Designing a nanobody against Symbiodinium glucoamylase

The target was glucoamylase from Symbiodinium, possibly a single domain of it: MAGAGQLQTTPGQQGQKDRRRPDREKYREAAANRQVRLHEAAWDECIRRELAAAEAARAQKVAAGRGDSYEFSVQYATSFGQELYMVGSCEELGSWTLSRKVHMAWTDGNIWRAKLKIPLERGVIEYKYIVAQEDNCQWESGYNHRVECCTGGATLADSWGQG

The starting nanobody, numbered sequentially rather than by an antibody scheme: QVQLQESGGGVVGPGGSLRLACAFSGRGFSDYSMAWFRQTPGEERDFVAAIGPLLGTISYGDFVEGRFTITRDNAKNTVNLQMNFLKPEDTADYYCAARLVTRDYVGEIYWGQGTQVTVSS

Predicted starting complex, target first:
């Protein structure tokens, strides 16, 4: 049985578990769209659950985190499927690690926002914005943005590429 | 390039145990969701178990009924499936699968070659 790189889409048995719905052939045709294969549905749900739990844990850490509140914003018009993220020097910004990048929220006017609590003892933090789509990441060019932590935090309106 | 190599299959009697291993070759194993599937001739692949990269979230197929345990070892780039209380119905080819999962991306599936498990008296 060859498994690597080949999709295993055979219509399944009828009536056993929910994955045997009458429209399996329609799902097979959509299998090039990686989210609709019937025999992979349980794995997709496991991935969805983990992503949701990781987002919830991150939001809870931010809400319960020590330090002062920092709101970051940057105006950037993305193409369909692109999202903005931050990565930076402190733990709260992922310690320059792409897998720990901070997801930003899009708001009207193509303004992307993120809010974090950062302890005063971080001192000076540096960070960059990242545009990501699927497994492609494009780092903001130029120098790192740089902020000195202060009591009371800050609201930071940044310009892309103007660190 | 991601490559997967299963091992540990074999023949056991009913009620016996086997431990499957999957060796992952490639970069970034710690960012992959790992899964086991099984297949009998003429049927679709059945989901057996999965374990995520971010929090280690685990799921099992309903037929597992608490008998199997999936684990991963990021230092050794392996995922294992401990199978206990095996039944003749567990006879199948077992496939390891890997899928890149990051906060913002879920990748394509890589499949292993499979390892045969046979449960017979």

All structures and effects on binding described here came from computer prediction, and none was measured in a laboratory.

The first round made the replacement G52K in the binder's CDR2 loop, and the computed result was weaker binding. G52 had only grazed the target's E50. A lysine might have been expected to pair with that acid, but the variant could not be placed reliably on the target, so no contacts explained the loss. G52 was kept.

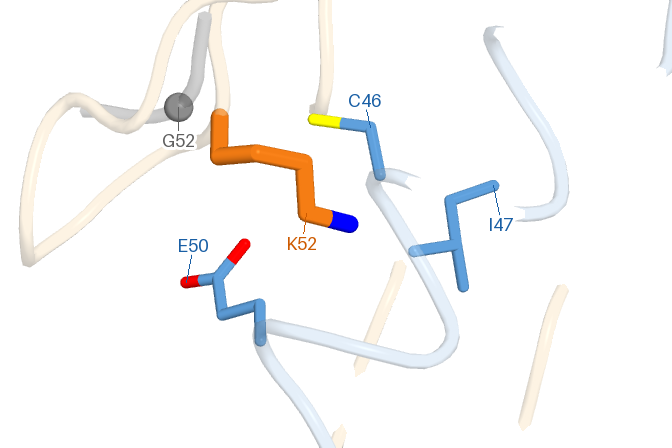
G52K is shown with the old residue in gray, the new side chain in orange and the target's C46, I47 and E50 in blue. Throughout, dashed lines are the polar contacts of just the one model drawn; the text counts only contacts that most of the models share.

Round two tried G52H, and predicted affinity stood about level with that of the starting design. The histidine lay against the target's C46, I47 and E50, but the binder shifted, its A50 leaving target W43 and its T57 losing contact with target E50, including a backbone hydrogen bond. The gains and losses apparently cancelled, and glycine stayed.

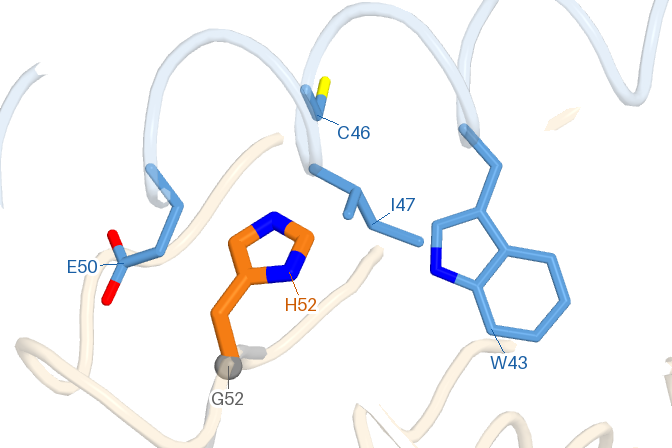
G52H is shown near target W43, C46, I47 and E50, with the old binder laid onto the new pose.

Round three tested S33P in CDR1, and the predicted verdict was a loss. S33 had hydrogen-bonded to the target's W43 and rested against both W43 and I47 on a target helix. The variant gave no dependable pose and was dropped. Proline has no hydroxyl and constrains the backbone, either of which could have been responsible.

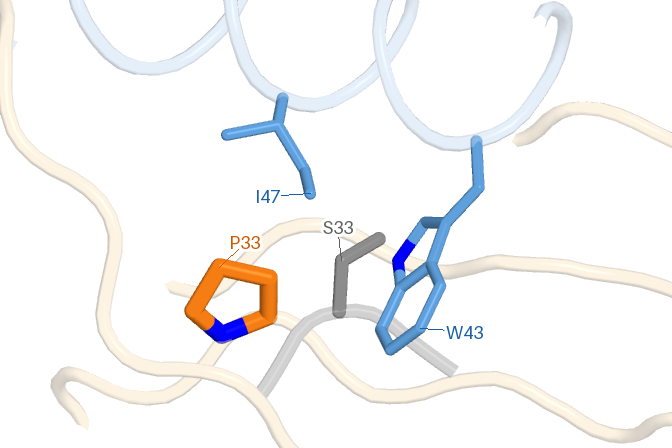
S33P is shown beside target W43 and I47.

In round four, a binder with G52D and A97Y was a weaker predicted hit than the starting design. It had no trustworthy pose and was discarded. Aspartate may have been repelled by the target's E50, and tyrosine may have crowded the target's W43, which the small A97 of CDR3 had touched. Neither replacement was tested alone.

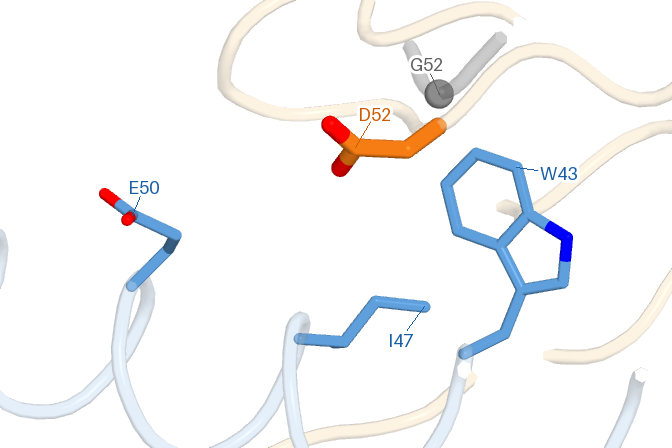
G52D is shown with target W43, I47 and E50.

For the I58N variant of round five, predicted binding remained about the same. I58, in CDR2, had only brushed the target's C46 and R49. The asparagine variant shifted and gained a backbone hydrogen bond to R49, but this brought no clear advantage, and I58 was retained.

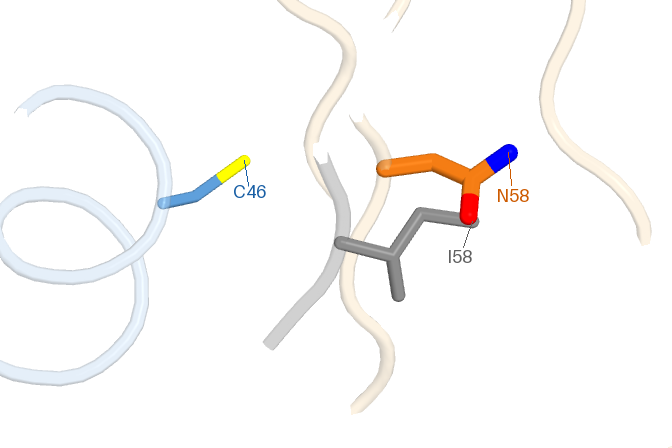
I58N is shown next to target C46.

Round six introduced G28P in CDR1, for which tighter binding was computed. The glycine had made no lasting contact, whereas the proline, in an adjusted pose, leaned on the target's D135. Proline may have helped both by supplying surface and by stiffening a flexible loop. This variant became the best design so far.

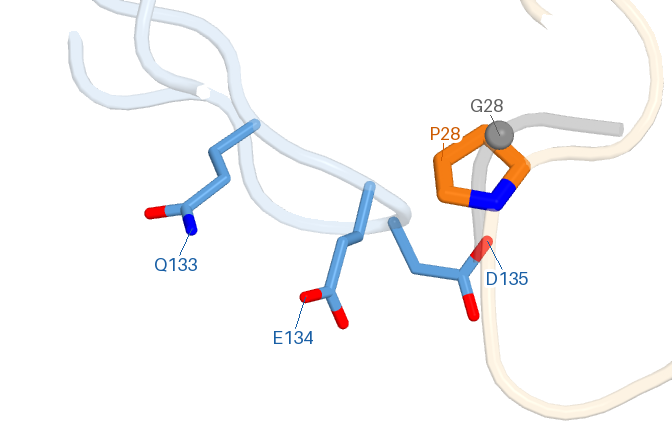
G28P is shown near target Q133, E134 and D135, with the old binder laid onto the new pose.

After V106L in round seven, predicted affinity was roughly level with that of the best design so far. This CDR3 position met the target's I47 as either valine or leucine. The pose moved and the binder's L54 reached target A54, but the hydrophobic contact at position 106 was much as before. The replacement was not kept.

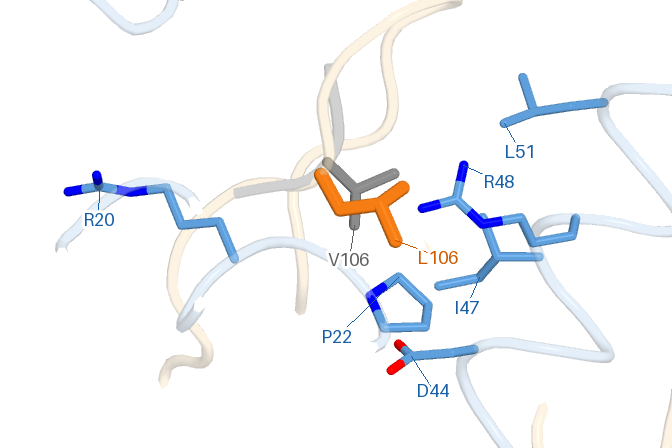
V106L is shown among target residues including D44, I47, R48 and L51.

Round eight assessed S59R in CDR2, and the predicted verdict was neutral. Serine had touched the target's C46, and the longer arginine reached A42 as well. Its positive charge found no salt-bridge partner, which may explain why the added reach counted for little. S59 remained.

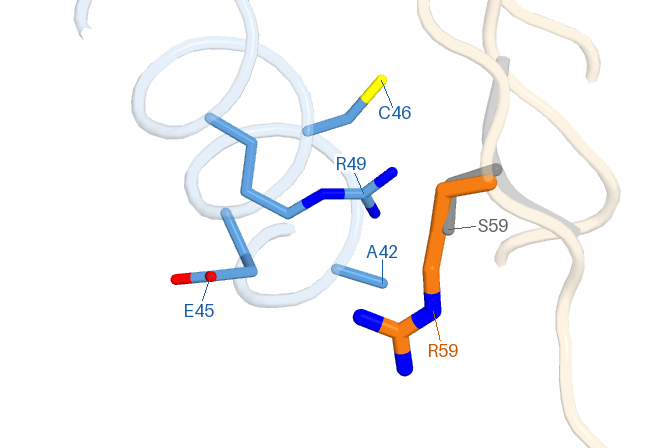
S59R is shown with target A42, E45, C46 and R49.

In round nine, a binder with G52N and Y105W was a comparable predicted hit to the best design so far. N52 hydrogen-bonded to the backbone of target C46 and lay against I47 and E50. In CDR3, W105 kept the tyrosine's contact with target F80 and added Q8. As the pose shifted, the binder's R45 and R103 gained contacts while its A50 left target C46. The new contacts did not add up to a better design, and neither replacement was carried forward.

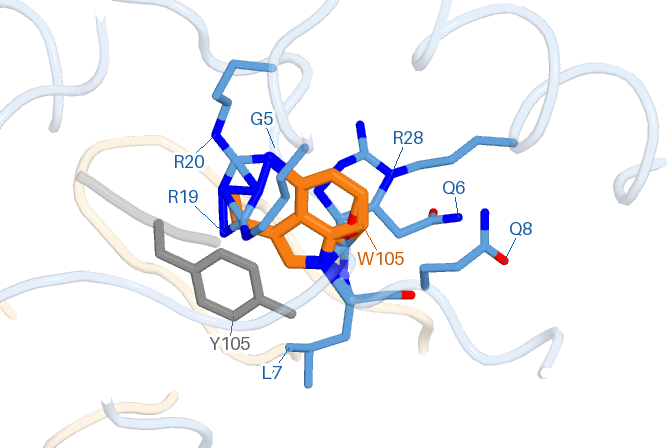
Y105W is shown near target residues including Q6, L7 and Q8.

For round ten's variant, with L55I in CDR2 and D104N in CDR3, binding was predicted to improve. I55 preserved the leucine's contacts with target E50, A53 and A54. D104 had held a negative charge close to the target's E83, whereas the neutral N104 hydrogen-bonded to target E83 and H103 and to the backbone of M104 and W106, nestling against A105, W106 and W112. Trading repulsion for hydrogen bonds seemed the likelier cause, although the pose shifted and the replacements were not separated. Both were kept.

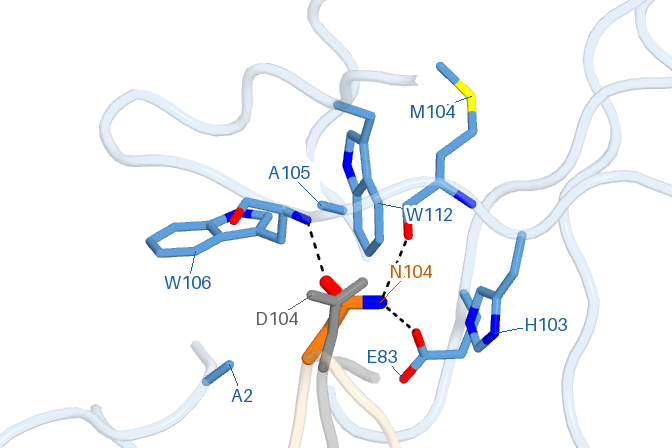
D104N is shown with target E83, H103, M104, A105, W106 and W112.

Round eleven combined M34A in CDR1 with R99P in CDR3, and much weaker binding was computed. M34 had scarcely met the target's W43, while R99 had lain against W43 and I47 and formed a salt bridge with target D44. No reliable pose emerged. Proline could not have kept that bridge, and alanine may have loosened the nanobody's core. The pair was rejected.

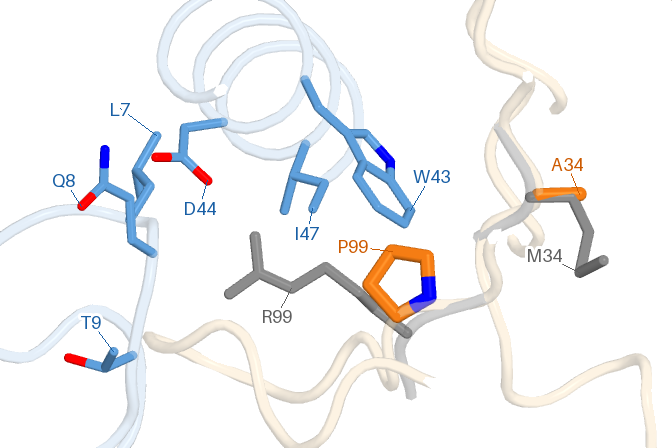
R99P and M34A are shown near target W43, D44 and I47, with the variant laid onto the earlier design's pose.

Round twelve returned to S59R, and predicted affinity rose above that of the best design so far. The serine had touched target C46 and hydrogen-bonded to R49. Arginine again met target A42 and C46, but this time, in a shifted pose, it also formed a salt bridge with E45. That pairing, absent in round eight, probably made the difference, and R59 was adopted.

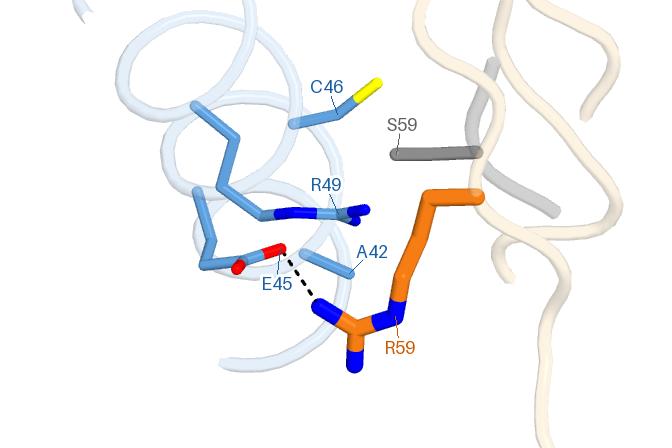
S59R is shown beside target A42, E45, C46 and R49.

Round thirteen retested V106L, and the predicted verdict was a large loss. Leucine still touched the target's I47, as valine had. The pose moved, bringing the binder's S33 against I47 and taking its R103 away from target M104, but these modest changes did not explain so large a decline. V106 stayed.

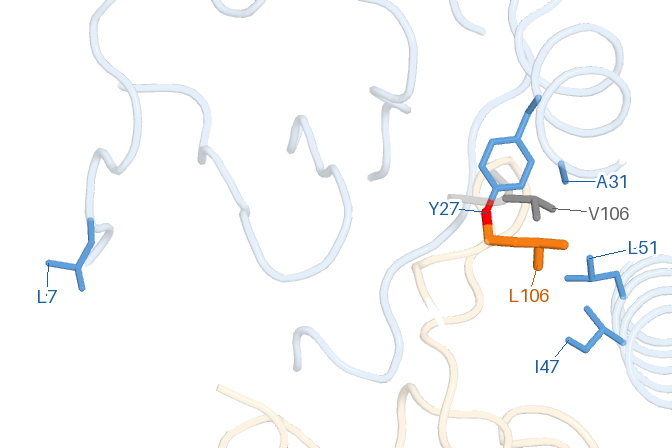
V106L is shown with target L7, Y27, A31, I47 and L51.

In round fourteen, a binder with R99Y and E108P, both in CDR3, was a far weaker predicted hit than the best design so far. Y99 lay against the target's L38 and W43 but lacked the arginine's salt bridge to D44. Position 108 had no stable contact before or after, and the binder's R59 and R103 lost contacts as the pose shifted. The missing charge or a loop distorted by proline could have been the cause, and both replacements were dropped.

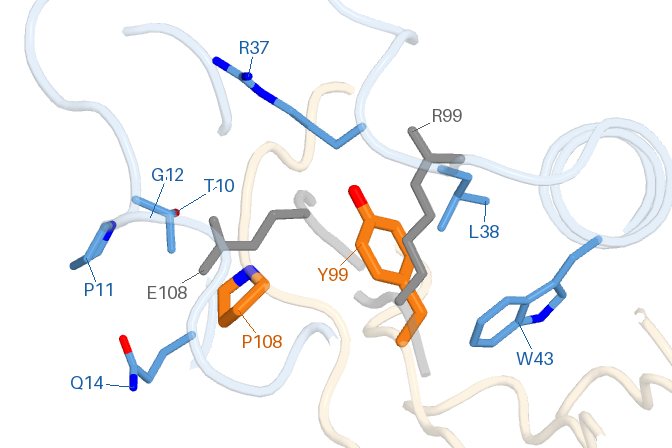
R99Y and E108P are shown among target residues including T10, L38 and W43.

For the variant of round fifteen, with P53N in CDR2 and V106L, modelled binding improved. P53 had rested on the target's E50, and N53 made a backbone hydrogen bond to it instead. L106 now touched target L7 as well as I47, and its backbone hydrogen-bonded to that of target Q8. The binder's L54 and L100 reached target L51 and F80 respectively, while its I55 left target A53 and A54. Because V106L alone had never helped, the gain plausibly depended on P53N or on the combination. Both were carried forward.

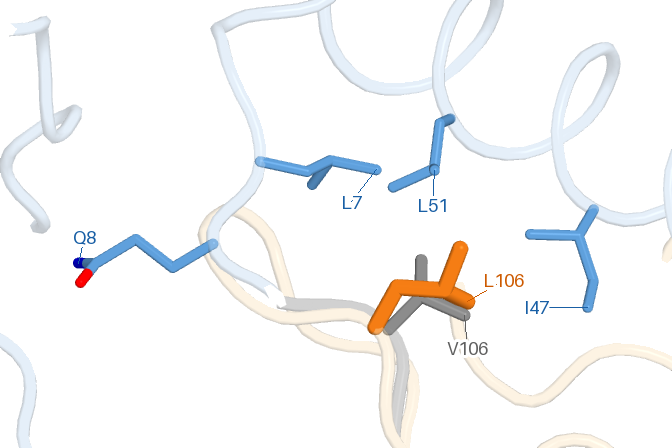
V106L is shown beside target L7, Q8, I47 and L51.

Round sixteen paired G56T in CDR2 with E108H in CDR3, and computed binding was much weaker. G56 had made a backbone hydrogen bond to the target's E50, and E108 had by now come to rest on target T10. The variant could not be positioned with confidence and was set aside. A branched threonine may have disturbed the turn around E50, though the histidine could also have been to blame.

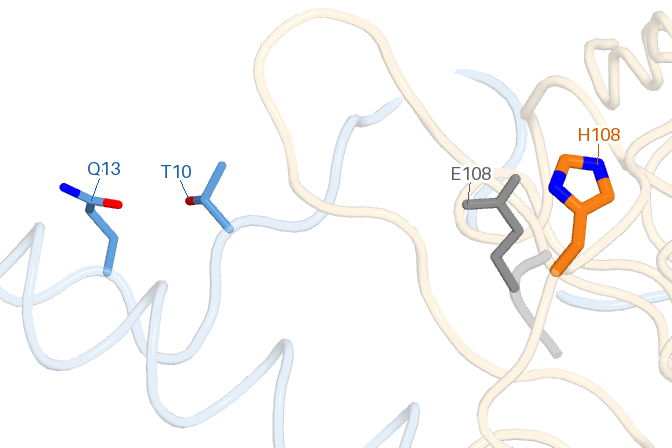
E108H is shown near target T10 and Q13.

After T102S in round seventeen, predicted affinity fell far below that of the best design so far. T102, in CDR3, had hydrogen-bonded to the target's E83. Serine also carries a hydroxyl, yet it only skimmed target L51, E83 and Y85, and the shifted binder lost contacts at P28, L100 and R103. Threonine's methyl group may have held the hydroxyl in position, and T102 was retained.

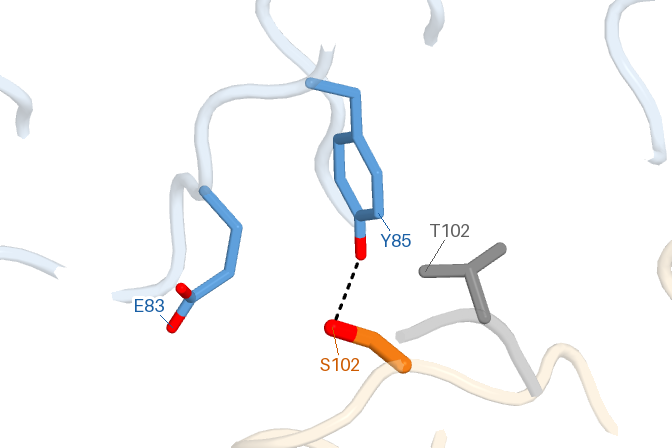
T102S is shown with target E83 and Y85, with the old binder laid onto the new pose.

Round eighteen examined R59F with N104M, and the predicted verdict was a large loss. F59 lay along the target's E45, C46 and R49 without the salt bridge to E45. M104 still touched target W106 and W112 but made none of the asparagine's hydrogen bonds. Hydrophobic contact apparently could not stand in for polar pairing at one or both sites, and neither replacement was kept.

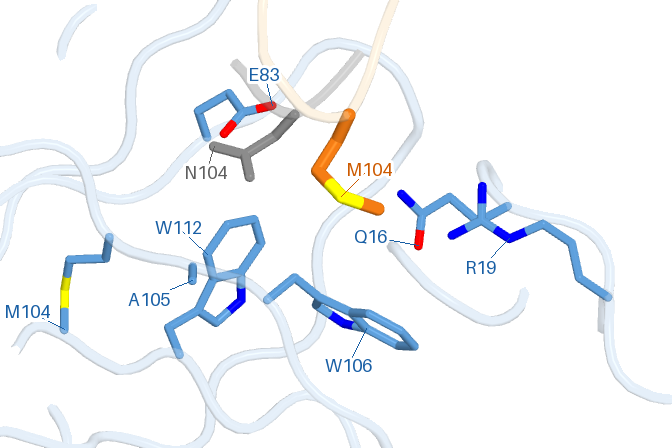
N104M is shown among target residues including E83, M104, W106 and W112.

The best design overall came from round fifteen and carried G28P, P53N, L55I, S59R, D104N and V106L. It was predicted to bind far better than the starting nanobody, with a confidently modelled interface.

Its sequence was: QVQLQESGGGVVGPGGSLRLACAFSGRPFSDYSMAWFRQTPGEERDFVAAIGNLIGTIRYGDFVEGRFTITRDNAKNTVNLQMNFLKPEDTADYYCAARLVTRNYLGEIYWGQGTQVTVSS

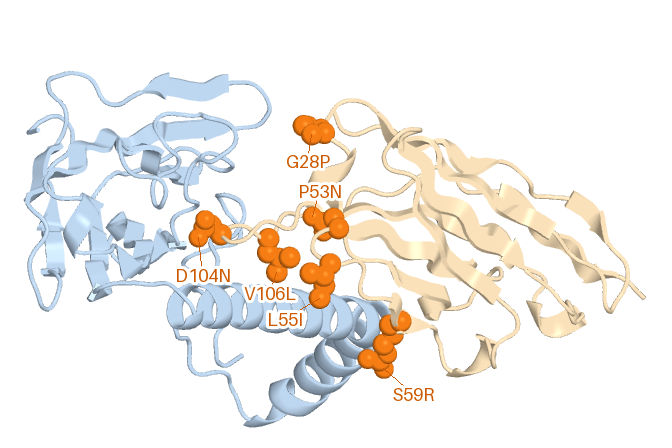
The whole final complex is shown with the target in pale blue, the binder in pale orange and the side chains that differ from the start as orange spheres.

The predictions favored a binder that covered the target's helix around W43 and I47. Small residues at binder positions 33, 35, 50 and 97, the framework aromatics F37 and F47, and I109 surrounded W43, while the aliphatic V101 and L106 met I47. The acids of that helix were matched by arginines at binder positions 99 and 59, paired with D44 and E45, and by the CDR2 backbone from 53 to 57, which held E50.

Around the target's E83 and the neighbouring strands, the predictions favored neutral hydrogen-bonding side chains in CDR3, namely threonine at 102 and asparagine at 104, with an aromatic residue at 105 against the target's F80 loop. In CDR1, they preferred proline to glycine at 28. They disfavored lysine at 52, proline at 33 and serine at 102, along with the paired replacements that removed R99, G56, or R59 and N104, or that put an acid at 52 and bulk at 97. An acid at 104 also appeared best avoided. The value of R59 and L106 depended on the rest of the binder, so a replacement that offered nothing in one design was worth trying again in another.